# Editing a minibinder against ribosomal protein bS20

The target was the bacterial small ribosomal subunit protein bS20.

Target sequence: MPNTKSAKKRARQAEKRRIRNRSIRSYTKTMVKKVIKGVDEGIPREELEARIRDAVKAIDKAVSKGVYHRNEGARRKSRLMAYVNKHYKPGEEAA

Starting binder, 90 residues: MEKLLRLVEELGKEPEGRDIARALREYIRELERVKDLEEFRRIHKRYMRYVKRATKDKPKEFAKRVARLFAGIVNYRQDELKEKLARENQ

The predicted pose of the binder on its target:
């Protein structure tokens, strides 16, 4: 008979990792959304910069925990900054 | 600030921008009189809620134009207030 204790331990550990990874992804998406919303609402630069730092930190943590591959983390940061640079244009006329 | 005031005036010449432009002029005046960052944040949040409500049913390009103008005003006034407060602490 296979080792049932070992199989049960692996199943519990896999479930804990799955829950953790989902939580990290959810938090990361929330932090990114806060930046996008801040850009769209025209919040002060200082507050936007703080939200950007929080979002980048969340993405980097997700990479460090193995939730995102390094290349996906870089792509997500690049897309975030592209959105900010394209749309956060305080005091500028619309083109 | 002159550029921002010109852009607010231009917005006010359009029918859909008239009320928003009036509110932004008042916003500029209220932020000028503010004495501390807490009051600044309260005023900013009140006008942010107004602007969000006033532009939610408008084309996205109009809403972006208003948001850019709003961000310009708040950044200018916040920098001005922080500089004033720094001088007062010395």
């Amino acid at each position: 008979m296979p080792n049932t204790k070992s199989a049960k331990k692996r199943a519990r550990q896999a479930e804990k990792r799955r829950i953790r990874n989902r939580s990290i992804r959810s938090y990361t998406k929330t932090m990114v959304k806060k930046v996008i919303k801040g850009v769209d609402e025209g919040i002060p630069r200082e507050e936007l910069e703080a939200r950007i730092r929080d979002a980048v930190k969340a993405i980097d943590k997700a990479v460090s925990k193995g939730v995102y591959h390094r290349n996906e983390g870089a792509r997500r940061k690049s897309r975030l900054m592209a959105y900010v640079n394209k749309h956060y244009k305080p005091g500028e006329e619309a083109a | 600030m002159e550029k921002l005031l010109r852009l607010v005036e231009e917005l006010g010449k359009e029918p859909e921008g008239r009320d928003i432009a009036r509110a932004l002029r008042e916003y500029i005046r209220e932020l000028e009189r503010v004495k501390d960052l807490e009051e600044f944040r309260r005023i900013h949040k009140r006008y942010m809620r107004y602007v969000k409500r006033a532009t939610k049913d408008k084309p996205k390009e109009f809403a972006k134009r208003v948001a850019r103008l709003f961000a310009g005003i708040v950044n200018y006034r916040q920098d001005e207030l922080k500089e004033k407060l720094a001088r007062e602490n010395q």

All structures and outcomes here are a model's predictions of binding, computed rather than measured.

## Round 1: N75->I

N75, on binder helix 4, lay against target R45 and hydrogen-bonded to its backbone and to target Y88. With N75->I, the design ranked far worse than the starting sequence, and no reliable complex was predicted. Isoleucine has no polar side-chain atoms, so losing those hydrogen bonds was the likely cause.

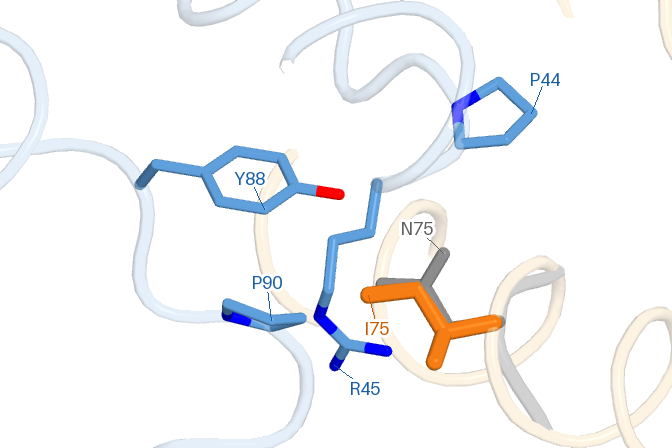
N75->I laid onto the earlier pose near target R45 and Y88, with the old side chain gray, the new one orange and target residues blue. Dashes in these pictures mark polar contacts in a single prediction; the text goes by what most predictions agree on, which may be fewer bonds.

## Round 2: N75->M

N75->M replaced the same link to target R45 and Y88 with a longer, flexible side chain. It ranked far lower, again without a dependable pose. Since neither a branched nor a pliable hydrophobic residue could stand in, the site appeared to need the asparagine's amide.

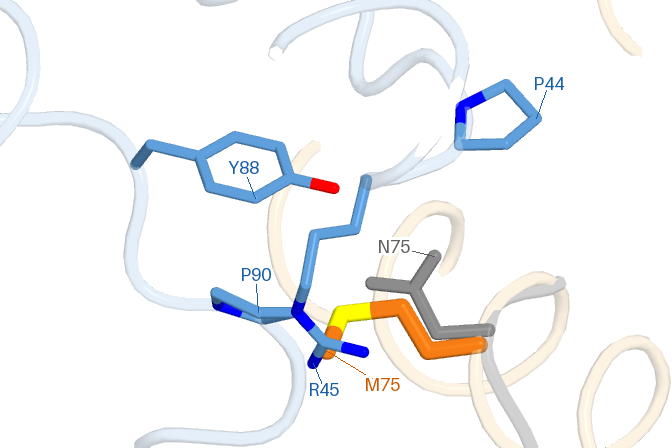
N75->M overlaid on the earlier pose beside target P44, R45, Y88 and P90.

## Round 3: A71->V

Binder A71, on helix 4, nestled against target G42, Y88 and P90. A71->V was predicted to weaken binding greatly, and the model could not place the binder with confidence. The helix probably sat too close to the target to admit valine's extra methyl groups.

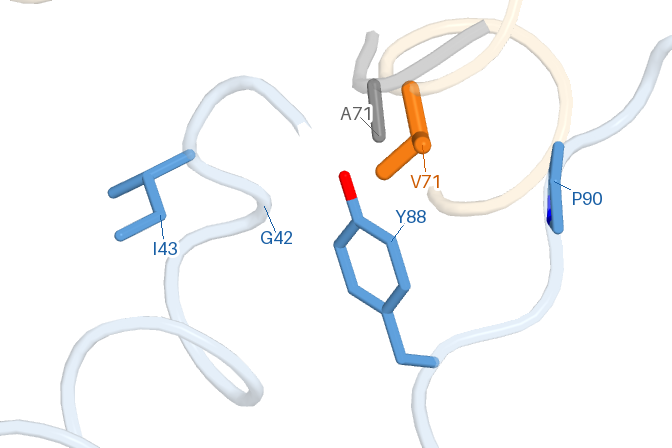
A71->V among target G42, I43, Y88 and P90.

## Round 4: G72->R

The next binder residue, G72, only grazed P90 and G91 in the target's C-terminal tail. The G72->R variant ranked far worse and had no trustworthy pose. Glycine may have left room for the tail to pass, room that a long arginine would fill.

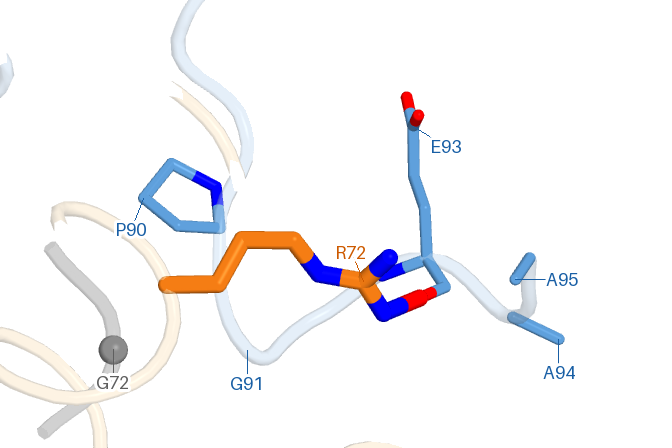
G72->R beside target tail residues P90, G91, E93, A94 and A95.

## Round 5: H44->M

H44, on binder helix 3, rested on P44 in the target's G42–P44 loop. H44->M ranked better and was carried into the parent sequence, the best design so far. The methionine kept the proline contact, and binder M48 now packed against target I43. A flexible, nonpolar side chain plausibly suited this hydrophobic patch better than a polar ring.

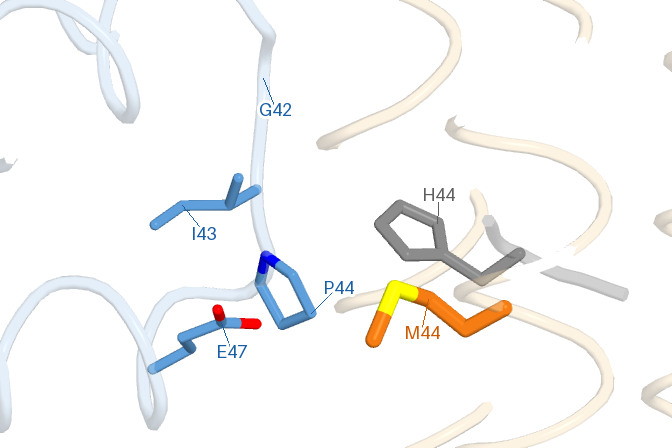
H44->M next to target G42, I43, P44 and E47.

## Round 6: M48->N, A71->L and D79->Y

This round combined M48->N on helix 3 with A71->L and D79->Y on helix 4. Binder M48 had touched target I43, A71 had sat against G42, Y88 and P90, and D79 had brushed R45. The combination ranked far below the parent sequence, with no credible complex. Crowding at position 71 was a reasonable suspect after round 3, but the edits could not be separated.

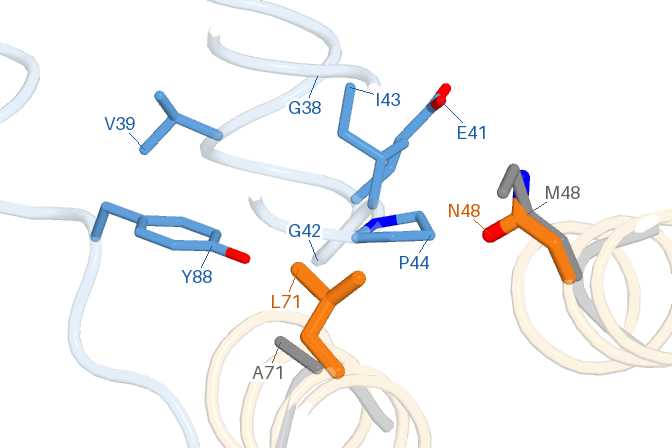
A71->L and M48->N laid onto the earlier pose near target E41, G42, I43 and Y88.

## Round 7: A71->Y, G72->Y and V74->W

A71->Y, G72->Y and V74->W put aromatic rings on binder helix 4. The alanine had contacted target G42, Y88 and P90, the glycine had skimmed P90 and G91, and the valine had leaned on P44. Predicted binding weakened sharply, and the pose became uncertain. So much bulk probably held the helix off the target, though no single edit could be blamed.

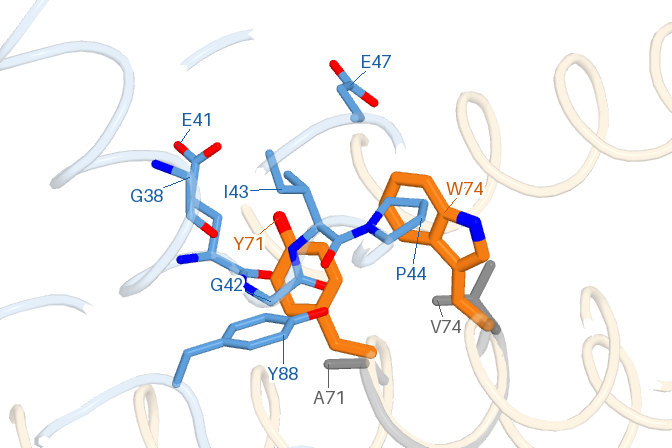
A71->Y and V74->W overlaid on the earlier pose around target G42, I43, P44 and Y88.

## Round 8: P59->D, V74->N and K82->A

P59->D changed a binder loop residue with no consistent target contact. On helix 4, V74->N replaced the valine against target P44, and K82->A removed the lysine paired with target E46. Together they ranked far worse, leaving no reliable pose. The missing salt bridge or an altered binder loop might have mattered, but this round isolated nothing.

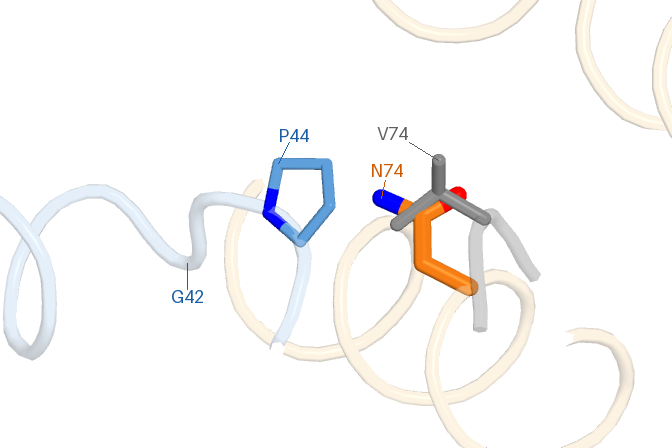
V74->N beside target G42 and P44.

## Round 9: L4->Q

L4, on binder helix 1, made only glancing contact with target G91. L4->Q ranked lower than the parent sequence. The glutamine found no steady partner, binder R6 lost its salt bridge to target E93, and A71 slipped off target G42 and Y88. Binder R41, M44 and F70 gained contacts with target E46, E47 and P44, respectively. These scattered changes suggested that the leucine had helped position the helices.

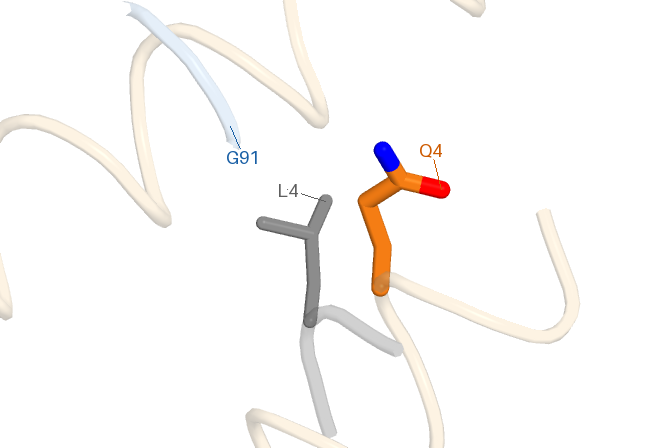
L4->Q near target G91.

## Round 10: V74->N

V74->N was now made alone, at the helix 4 position that leaned on target P44. The design ranked higher and became the parent sequence. The asparagine stayed against P44 and added a hydrogen bond to the backbone of target G42, probably satisfying an exposed polar group that valine could not.

Binder F40 and F70 also gained contacts with target P44 and G42, respectively. Target E93, however, lost its salt bridge with binder R6 and lay near the like-charged binder E10. Round 8's result now pointed to P59->D, K82->A or the combination, rather than to this asparagine alone.

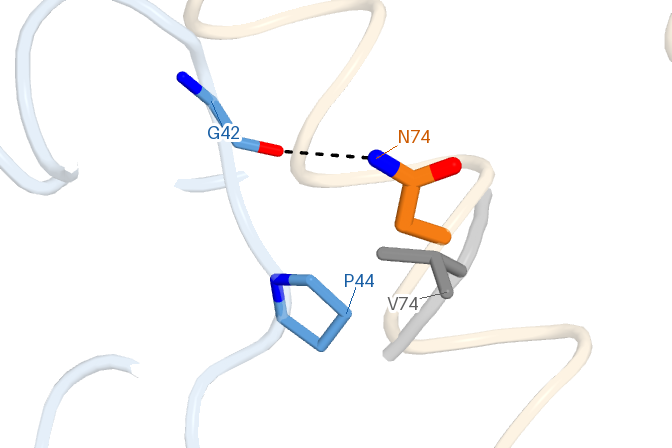
V74->N with target loop residues G42 and P44.

## Round 11: K64->N, A71->S and Q78->Y

K64->N, A71->S and Q78->Y all lay on binder helix 4. K64 had grazed target H87, A71 had packed against G42, Y88 and P90, and Q78 had touched P44. The variant ranked far worse, and its pose shifted.

Binder N64 met target K89, S71 hydrogen-bonded to that residue's backbone, and Y78 spread across target P44, E46 and E47. Other contacts rearranged, with binder M48 leaving target I43 and R68 pairing with target E92. The serine may have traded a snug fit for a hydrogen bond that displaced the binder, but its effect was not isolated.

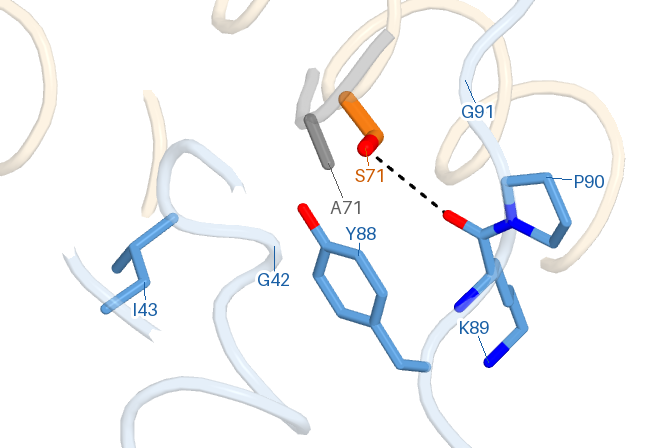
A71->S near target G42, Y88, K89 and P90.

## Round 12: R68->K

Binder R68, on helix 4, lay along target K89 and formed a backbone-to-backbone hydrogen bond with G91. Although it preserved the charge, R68->K was predicted to weaken binding. Lysine kept both interactions, binder R6 regained its salt bridge to target E93, and binder E10 no longer sat close to that glutamate. The contacts did not explain the drop.

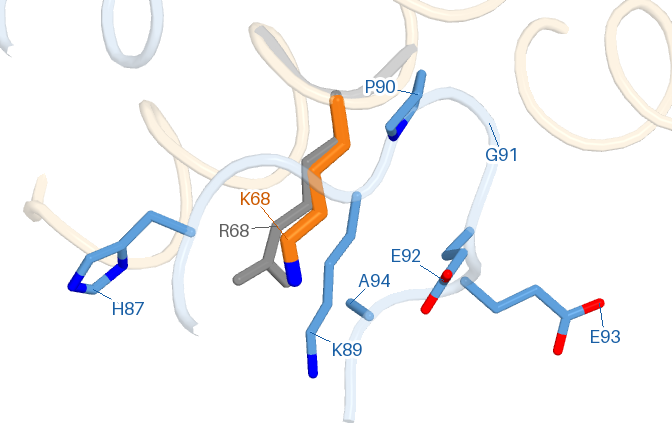
R68->K alongside the target tail, including K89, P90 and G91.

## Round 13: M48->F

In the parent sequence, M48 on binder helix 3 now touched both E41 and I43 of the target. M48->F ranked far lower. The ring reached E41 but not I43, while binder K52 lost its salt bridge to target E41 and F70 came away from target G42. A rigid ring apparently could not follow the surface as methionine had.

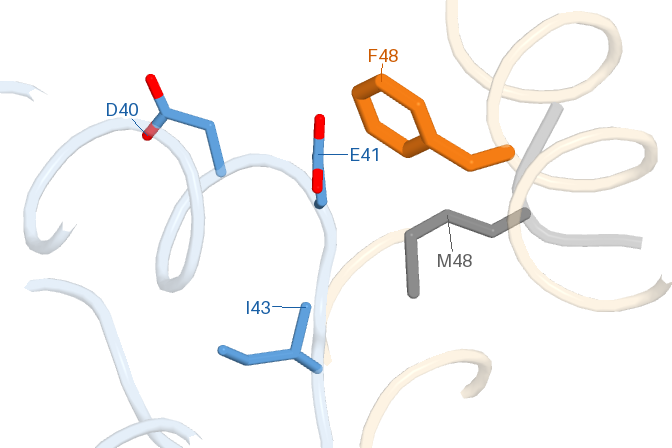
M48->F beside target D40, E41 and I43.

## Round 14: M48->A

M48->A cut the side chain that spanned target E41 and I43 down to a methyl group. It ranked worse, though by less than the phenylalanine had. Alanine made no lasting target contact, which suggested that the position needed reach as well as flexibility.

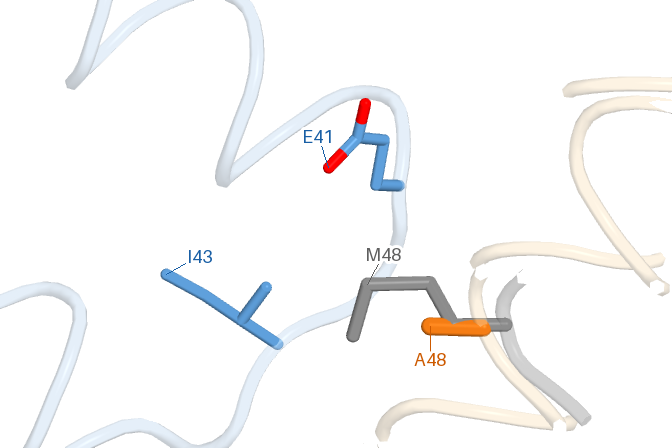
M48->A near target E41 and I43.

## Round 15: E10->R, A67->R and Q78->Y

E10->R reversed a charge on binder helix 1 that sat near target E93. On helix 4, A67->R replaced a residue that skimmed target V39, D40 and G42, and Q78->Y one that touched P44. The set was predicted to strengthen binding and became the parent sequence.

Binder R10 formed a salt bridge with target E93, Y78 covered P44, E46 and E47, and R67 only brushed D40. Packing was lost between binder F70 and target G42, and between binder N75 and target R45. Turning repulsion into attraction and widening the contact around P44 were both plausible gains, but neither was tested alone. The tyrosine had made the same contacts in round 11, so they did not guarantee improvement.

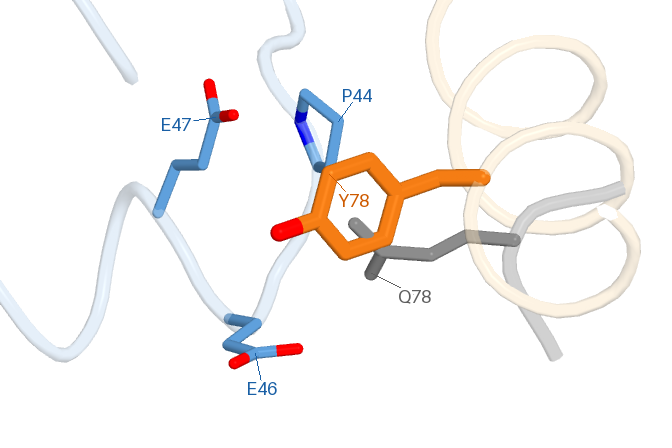
Q78->Y against target P44, E46 and E47.

## Round 16: L4->M, R68->L and F70->L

L4->M on helix 1 accompanied R68->L and F70->L on helix 4. Binder L4 had grazed target G91, R68 had held K89 and the G91 backbone, and F70 had brushed E41. The result ranked below the parent sequence.

Binder M4 packed on target G91, K3 hydrogen-bonded to that glycine's backbone, and L68 added target A94 to the arginine's contacts. Binder L70 only skimmed target E41 and G42. These gains left the decline unexplained, although losing R68 had also been unfavorable in round 12.

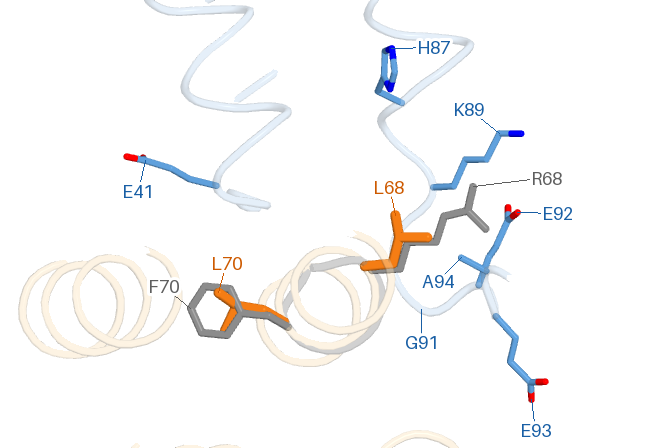
R68->L and F70->L near target E41, K89, G91 and A94.

## The final design

The best design came from round 15 and carried E10->R, H44->M, A67->R, V74->N and Q78->Y. It ranked far better than the start, with a confidently predicted interface.

Final sequence: MEKLLRLVERLGKEPEGRDIARALREYIRELERVKDLEEFRRIMKRYMRYVKRATKDKPKEFAKRVRRLFAGINNYRYDELKEKLARENQ

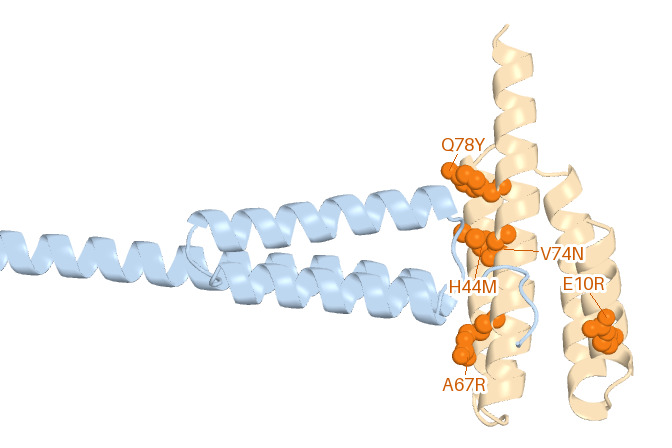
The whole final complex, with the target pale blue, the binder pale orange and the side chains that differ from the start as orange spheres.

## What the predictions favored against bS20

The predictions favored a binder that gripped both the target's G42–P44 loop and its Y88–A94 tail. Nonpolar and aromatic side chains suited the loop: binder F40, M44 and Y78 gathered around target P44, while the long, flexible M48 reached E41 and I43. Binder helix 4 also needed well-placed amides, with N74 hydrogen-bonding to the target's G42 backbone and N75 to the R45 backbone and Y88.

Small residues were preferred at binder positions 71 and 72, where the helix passed close to the tail. Positive charges complemented the target's glutamates, with binder R10, R41 and K82 pairing with E93, E47 and E46, respectively, though their separate contributions were not established. Arginine at binder position 68 and leucine at position 4 ranked above the single replacements tried, for less clear reasons.

The edits to avoid were hydrophobic replacements for binder N75, anything larger than A71 or G72, and a rigid ring or very short side chain at position 48. Added contacts were not enough on their own, since several variants gained them and still ranked lower.